Target, the biofilm operon repressor IcaR from Thermodesulfobacteriota (possibly a single domain): MIERKRQSAIERKPAILKAFFEVIEKEGFENASVAKVAMKAGVHPSLVIHYFGTKEKMVLELVDEVLATYADLFRRLPKDGPPLERLERLLQLVWSREWHEAASFAVVFSFLALSQRDDEVRKRVRNLYNNYRRYLQVQVCFFAEEGVIRIDDVEAAVEALISLSEGSHYFCRFHIDNGTFDSHCQHMIVAAKRILGVQSPDI

Starting minibinder, 81 residues: RLREILDAIEDGEMSPDDALTYLMMVNPPYDRDDDDDDDDYRRIFRAIIDYAEENGLSKEVERFLRFSDPDYRRFYRRRRR

Computed backbone of the complex, before any changes:
């Protein structure tokens, strides 16, 4: 009868989303059946359907969770101290194991693929990238105002930076498997600094 | 998700910096044709922005609004000094 069966609904929705993320990561979206997600989460499939309906609608909530995870990562960045060191911390975050784990390539690629055929997913994914771009524009604008970045066009520099980070993200699995993740991240941070026109004693 | 941010602010669980970071990252797109939550959404958005400005983040808010969709800028009149 048993313990807190009524309150487990509050706990089960996040656990189901975590299971969904993990099944997509391991097997890809097309193989992430409701039955597999339910098994991974330790719940009956009817509960998954009750909370989310279809797995396409479950994707909408997963996109929101990925965004919140990125927001959690960004809020850990220092809000004071030398601007050049703060910029270094931002770049190190974007090219970190924590960043890769927050939204693995398999999950993000699934969002992009679904956006081609589902209008609601497309709107949510467009919002995800617009918010991410705006956050970076705000940060890059600050660093340019402080004089540690020398760029003519914040929007163009951020577009290039996002393209670099997204391209790098697609291939992170190879670098982890080959033991070259750390050196790859260093190369990308150097490239990002060149995109942003950073004046660094090391370069 | 903006409601969750506002609730955390009211409970004292979210700093002004965190609230603004979350607003930047999880702010949904404005949709004028979906009007049933527009007034509630505008109130929540404005409350989060006011919280950040009242706590020393006016320049950060200005940068956010600079790069925001024009409809978001309309939600909040910026005070001149």

The site is mostly helical and spans target residues Asp64 to Lys79 and Lys123 to Glu145, along with Val154. All structures and binding effects described here are predicted by computation; none comes from a measurement at the bench.

On binder helix 2, Thr21, Tyr22, Met24, Met25 and Val26 cover a largely nonpolar target surface that includes Leu67, Ala71, Phe74, Tyr132, Tyr135 and Val138. Binder Asp18 forms a salt bridge with target Arg75, and the loop after the helix meets target Asn127 and Asn131. Binder helix 4 sets Arg63, Phe64 and Phe67 against the region around target Val138 and Cys141. Each mutant is built on and compared with the reference, the best design so far, which is initially the starting binder.

With p.Phe67Asp, the modelled interface deteriorates sharply. In the reference, the ring of binder Phe67 rests against target Gln137, Val138, Cys141 and Val154. The mutant cannot be placed reliably on the target, so its contacts are unknown. A short, charged carboxylate is probably a poor substitute on this mostly nonpolar patch, where it would give up water for little in return. Phe67 stays.

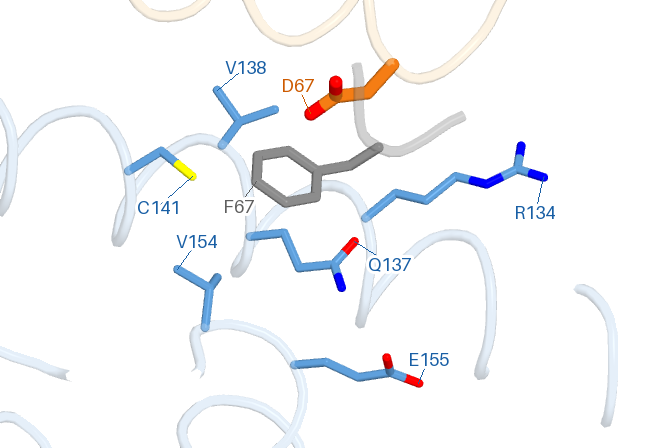
Binder p.Phe67Asp, with the old side chain in gray, the new one in orange, and target residues including Gln137, Val138, Cys141 and Val154 in blue. In every panel, a dashed line is a polar contact in that particular model; a bond that most other predictions lack is treated as absent in the text.

The mutation p.Asn27Ser improves the modelled interface. Binder Asn27, in the loop just past helix 2, makes a backbone hydrogen bond with target Asn131. Serine keeps that bond and adds another backbone bond with target Asn127, while binder Arg1 loses its packing against target Asp64. The smaller side chain may let the loop settle more favorably along the target helix. This mutant becomes the reference.

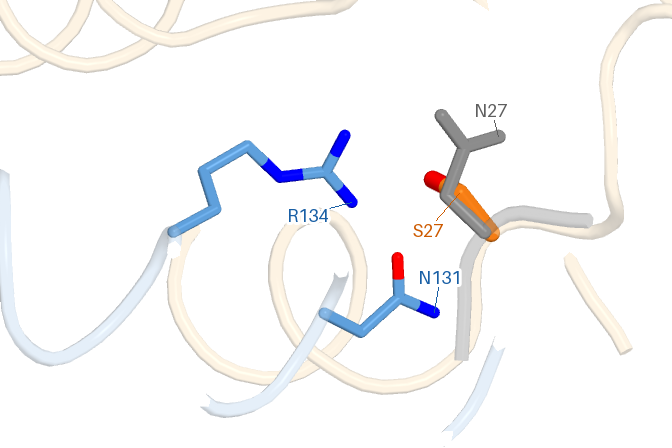
Binder p.Asn27Ser beside target Asn131 and Arg134.

For p.Ser27Val + p.Pro29Tyr + p.Phe67Leu, the modelled interface deteriorates greatly. No dependable arrangement replaces the reference's, in which binder Ser27 and Pro29 meet target Asn127 and binder Phe67 covers the patch by target Val154. The loop gains bulk and loses proline's rigidity just as helix 4 loses an aromatic ring, so this mutant alone cannot apportion the damage. All three mutations are dropped.

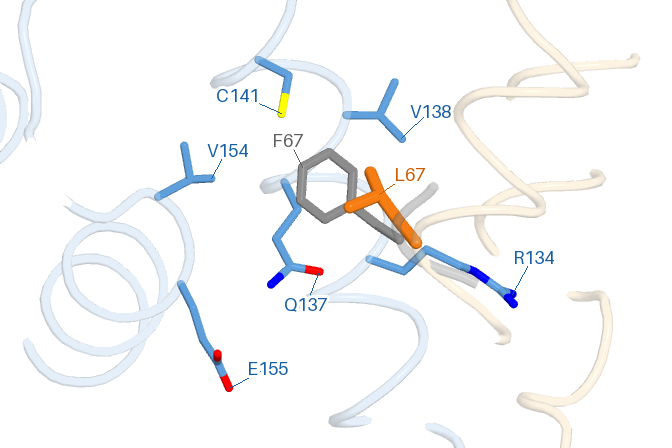
The p.Phe67Leu mutation among target Gln137, Val138, Cys141 and Val154.

Introducing p.Ser27Thr + p.Phe64Trp + p.Phe67Arg causes a large deterioration of the modelled interface, and the binder's position becomes uncertain. Threonine adds a branch to the hydrogen-bonded loop, tryptophan enlarges the ring that lies against target Arg134, and arginine brings a charge to the position facing target Val138 and Val154. That charge is a plausible cause, given the aspartate result, but it is not isolated here. The reference stands.

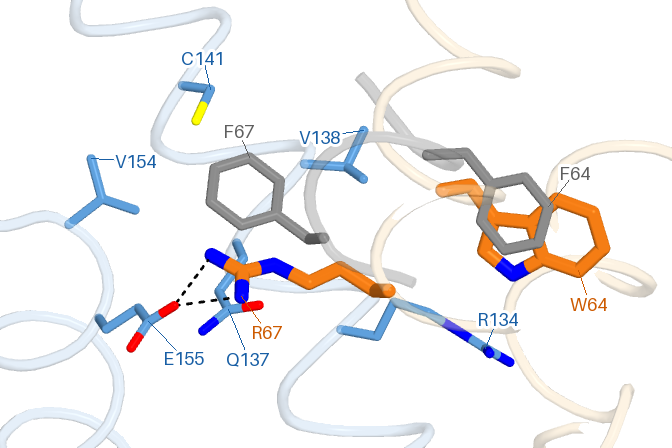
Binder p.Phe64Trp + p.Phe67Arg near target Arg134, Val138, Cys141 and Val154.

The mutant p.Asp17Asn + p.Phe64Tyr + p.Arg66Lys leaves the modelled interface about the same. Binder Asn17 still lies against target Lys79, and binder Lys66 only grazes target Cys141, as the arginine does. Position 64 trades packing against target Arg134 for a faint touch on target Val138. A backbone hydrogen bond to Arg134 is lost at binder Met24 and gained at binder Phe67. These conservative changes seem to reshuffle contacts without net benefit, and none is kept.

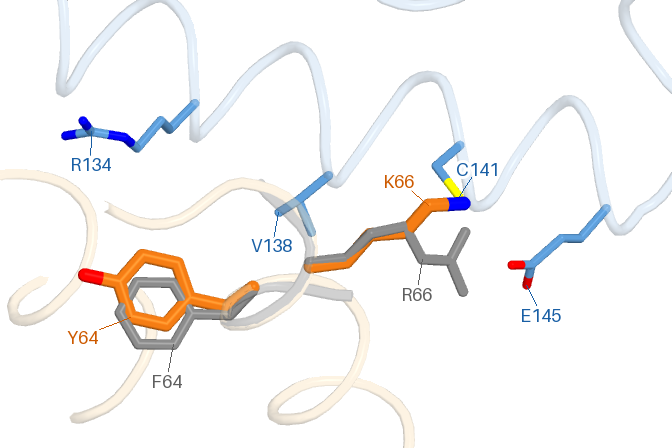
Binder p.Phe64Tyr + p.Arg66Lys with target Arg134, Val138, Cys141 and Glu145.

Under p.Asp17Glu + p.Arg63Gly + p.Arg66Phe, the modelled interface deteriorates severely, leaving no trustworthy complex to inspect. In the reference, binder Arg63 lies across target Val138, Cys141 and Phe142 and pairs its charge with target Glu145. Glycine can do neither job and also tends to destabilize helices. It is the likeliest culprit, although the longer acid at 17 and the new ring at 66 may contribute. The mutant is discarded.

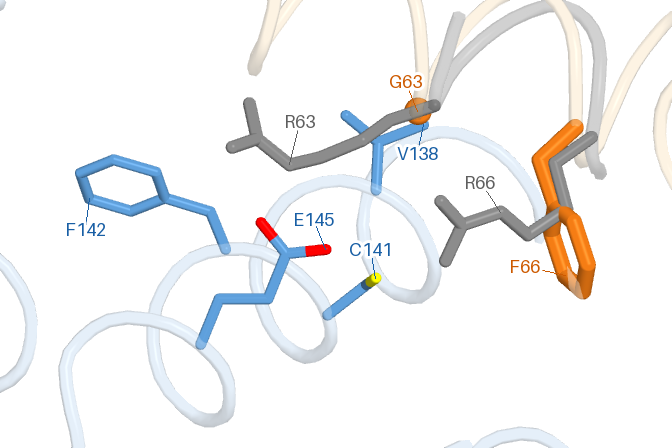
Binder p.Arg63Gly + p.Arg66Phe opposite target Val138, Cys141, Phe142 and Glu145.

The combination p.Ser27Phe + p.Phe67His + p.Ser68Val makes the modelled interface deteriorate steeply. Its contacts cannot be read with confidence. A bulky ring replaces the small loop serine by target Asn127 and Asn131, and valine replaces a serine that only brushes target Arg134. Histidine retains a ring at 67, but a smaller and more polar one that may suit the target's valines poorly. The effects cannot be separated, and the reference is unchanged.

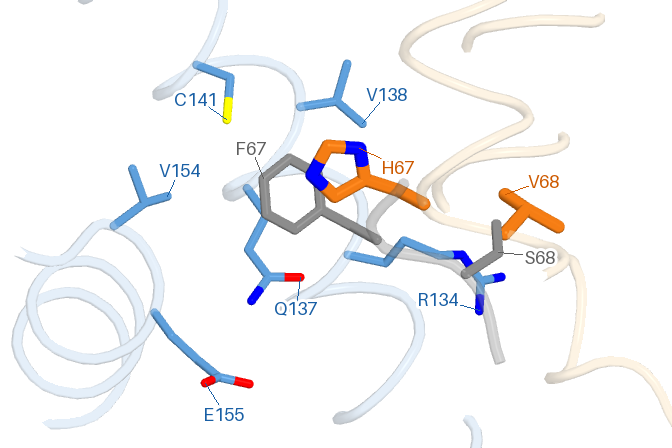
Binder p.Phe67His + p.Ser68Val near target Arg134, Gln137, Val138 and Val154.

With p.Arg81Gln, the modelled interface is essentially unchanged. Neither side chain makes a lasting contact with the target from the binder's C-terminus, which probably explains why removing the charge matters so little. Arg81 is retained.

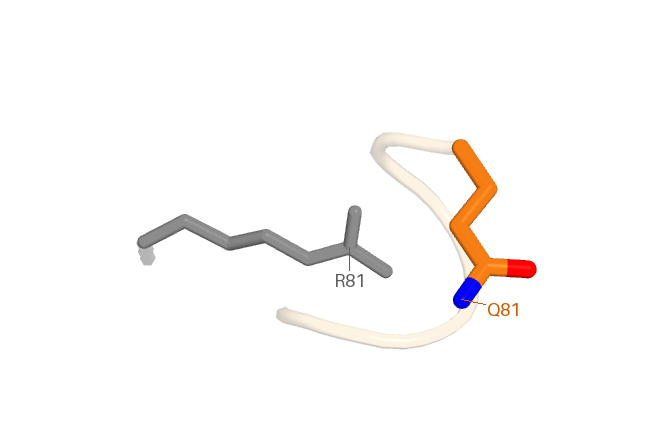
Binder p.Arg81Gln, with the old binder overlaid on the new pose and no target residue close enough to draw.

After p.Asp17Gln, the modelled interface holds steady. Both residues sit against target Lys79 from binder helix 2. A neutral amide serves about as well as the acid, which suggests that this position needs no negative charge despite the neighboring lysine. The reference keeps Asp17.

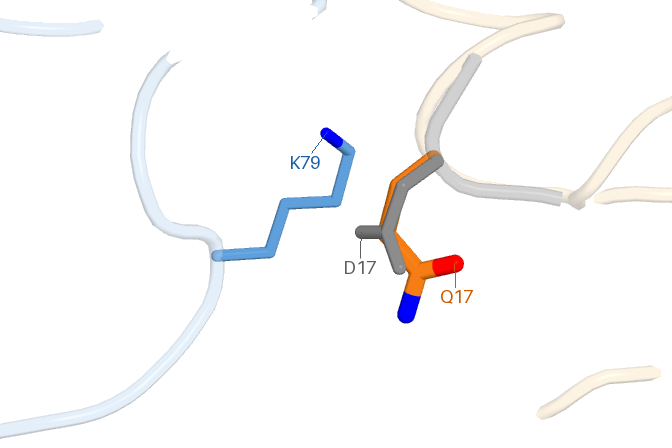
Binder p.Asp17Gln next to target Lys79.

On its own, p.Phe64Tyr makes no appreciable difference to the modelled interface. The tyrosine ring leans on target Arg134 just as the phenylalanine does. The added hydroxyl appears to be tolerated without finding a useful partner, and the mutation is not adopted.

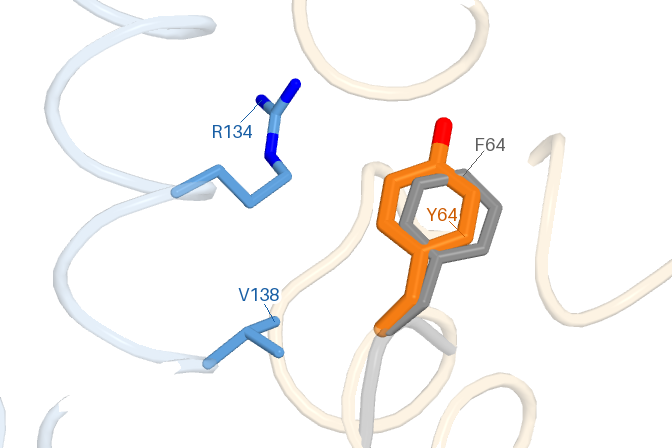
Binder p.Phe64Tyr alongside target Arg134 and Val138.

In p.Thr21Val + p.Met25Asp + p.Arg66Tyr, the modelled interface deteriorates drastically, and no reliable binding mode emerges. Binder Met25 in the reference nestles among target Ala71, Phe74, Tyr132 and Tyr135, with a backbone hydrogen bond to target Asn131. Exchanging its flexible, nonpolar chain for a short acid would be expected to leave a gap and bury a charge. However, binder position 21 also loses a hydroxyl beside target Phe74 and Arg75, and position 66 loses its charge, so blaming Asp25 remains an inference. None of these is carried forward.

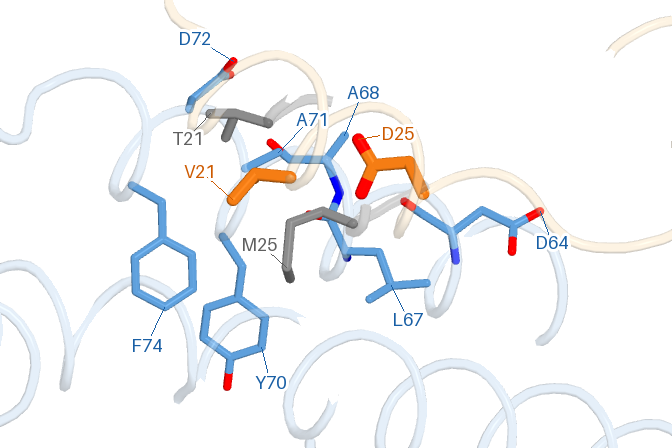
Binder p.Thr21Val + p.Met25Asp, overlaid on the earlier design's pose, with target residues including Leu67, Tyr70, Ala71 and Phe74.

With p.Met24Ile + p.Phe67Lys + p.Tyr72Phe, the modelled interface deteriorates heavily, and the binder has no well-defined placement. In the reference, binder Met24 contacts target Tyr135 and Val138 and makes a backbone hydrogen bond with target Arg134, while binder Tyr72 on helix 5 has no consistent target contact. Branched isoleucine may fit less well than methionine, and lysine again puts a charge where the Phe67 ring belongs in the reference. Either could account for the loss. The mutant is set aside.

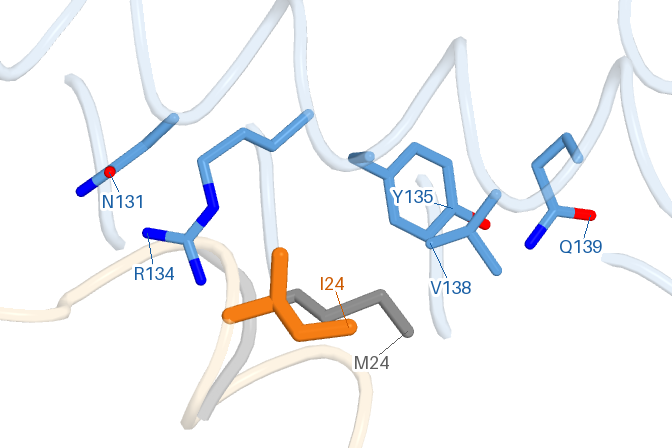
Binder p.Met24Ile among target Asn131, Arg134, Tyr135, Val138 and Gln139.

For p.Leu23Val + p.Pro29Val + p.Arg63Gln, the modelled interface deteriorates. Binder Val23 gives up leucine's marginal contact with target Arg134, while binder Val29 keeps the packing against target Asn127 and adds a backbone hydrogen bond to it. Binder Gln63 still reaches target Val138 and Cys141 but loses target Phe142 and the salt bridge to Glu145. Binder Phe67 also slips off Val138. The losses along helix 4 plausibly outweigh the gain in the loop, and the reference remains.

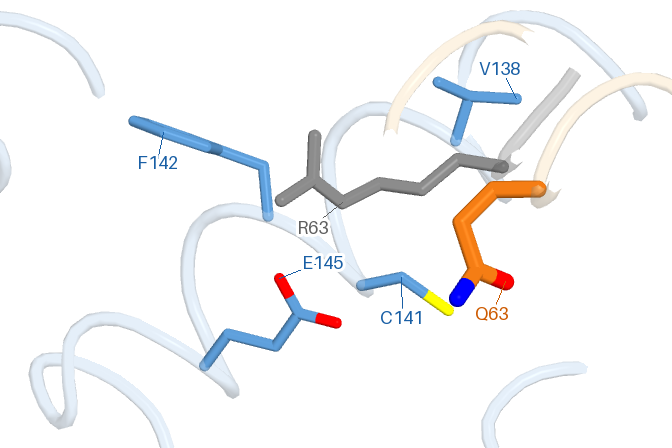
Binder p.Arg63Gln facing target Val138, Cys141, Phe142 and Glu145.

The mutant p.Asp18Leu + p.Leu23Phe + p.Pro29Glu also shows a deterioration of the modelled interface. Binder Leu18 still lies against target Arg75 but cannot form aspartate's salt bridge, and binder Thr21 loses its packing with target Phe74 and Arg75. Binder Phe23, like leucine, merely skims target Arg134. Binder Glu29 stays against target Asn127, gaining a backbone hydrogen bond there and a salt bridge to target Arg126. The new loop contacts apparently do not repay the losses on helix 2, so the mutations are dropped.

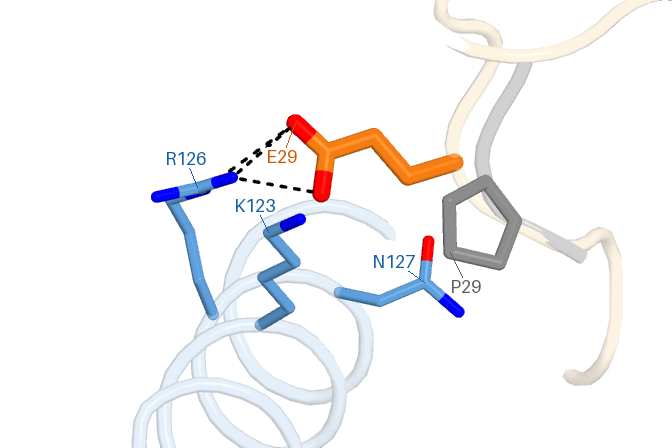
Binder p.Pro29Glu near target Lys123, Arg126 and Asn127.

Taken alone, p.Phe67Leu makes the modelled interface deteriorate sharply. The reference's contacts with target Gln137, Val138, Cys141 and Val154 give way to a complex too uncertain to interpret. Leucine is nonpolar, so hydrophobicity alone seems insufficient here. A need for phenylalanine's broad, flat, nonpolar face would fit this result, the aspartate result, and the combinations containing arginine, histidine or lysine. Phe67 stays.

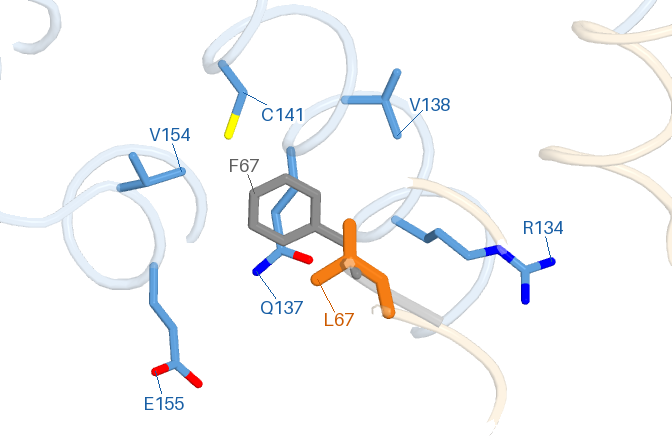
Binder p.Phe67Leu with target Arg134, Gln137, Val138, Cys141 and Val154.

With p.Asp17Gln + p.Val26Leu + p.Phe64Val, the modelled interface improves. At the end of binder helix 2, the reference's Val26 only grazes target Leu67, Ala68, Ala71 and Asn131, whereas the longer Leu26 packs against Leu67, Ala68 and Ala71. Binder position 64 shifts from target Arg134 to Val138, and binder Gln17 stays against target Lys79. Elsewhere, binder Pro29 gains contact with target Lys123, binder Tyr22 loses a hydrogen bond to target Arg75, and binder Arg63 leaves Val138. Since p.Asp17Gln is neutral alone, better nonpolar packing at 26, 64 or both is the likely explanation, though neither mutation is tested singly. All three enter the reference.

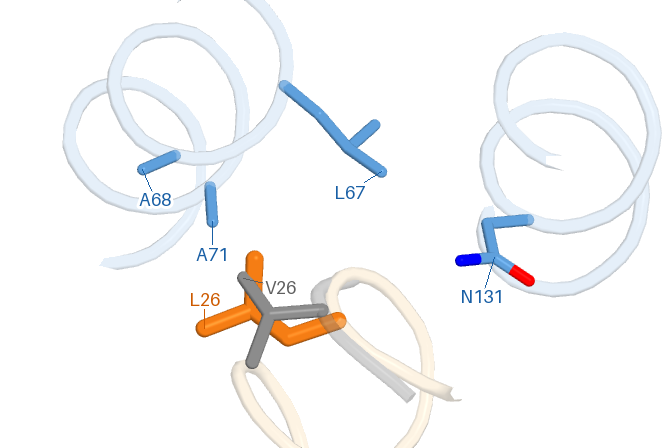
Binder p.Val26Leu beside target Leu67, Ala68, Ala71 and Asn131.

The best design overall carries p.Asp17Gln + p.Val26Leu + p.Asn27Ser + p.Phe64Val. Its modelled interface is greatly improved over the start and is predicted with confidence.

Final binder: RLREILDAIEDGEMSPQDALTYLMMLSPPYDRDDDDDDDDYRRIFRAIIDYAEENGLSKEVERVLRFSDPDYRRFYRRRRR

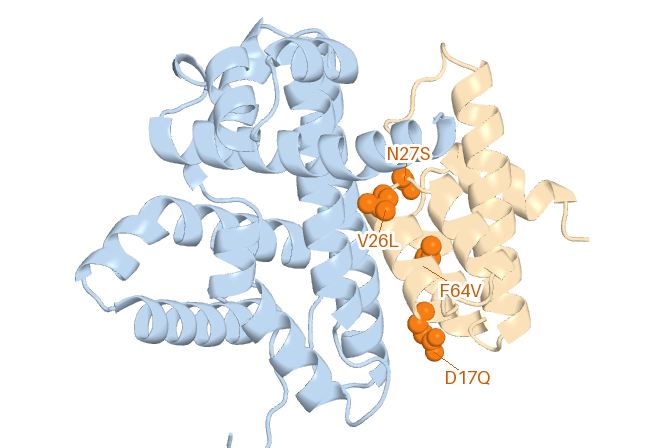
The whole final complex, with the target in pale blue, the binder in pale orange, and side chains that differ from the start as orange spheres.

Against IcaR, the predictions favor a well-filled nonpolar center with matched polar contacts at its edges. On binder helix 2, that means methionines at 24 and 25 against the surface around target Phe74, Tyr135 and Val138, supported by binder Thr21 and Tyr22, and probably leucine's reach at 26. On helix 4, they favor phenylalanine at 67 for the patch formed by target Gln137, Val138, Cys141 and Val154. In the loop, they favor a small serine at 27, with backbone bonds to target Asn127 and Asn131. An acid at 18 for target Arg75 and arginine at 63 for target Glu145 also appear worth keeping, although this evidence, like that for the methionines, comes from combined mutations.

Binder positions 17, 64 and 81 are more permissive in the models. The changes to avoid are replacing Phe67, even with leucine, and, less certainly, placing a charge at 25, adding bulk or branching at 27, or trading the salt bridges at 18 and 63 for extra loop contacts.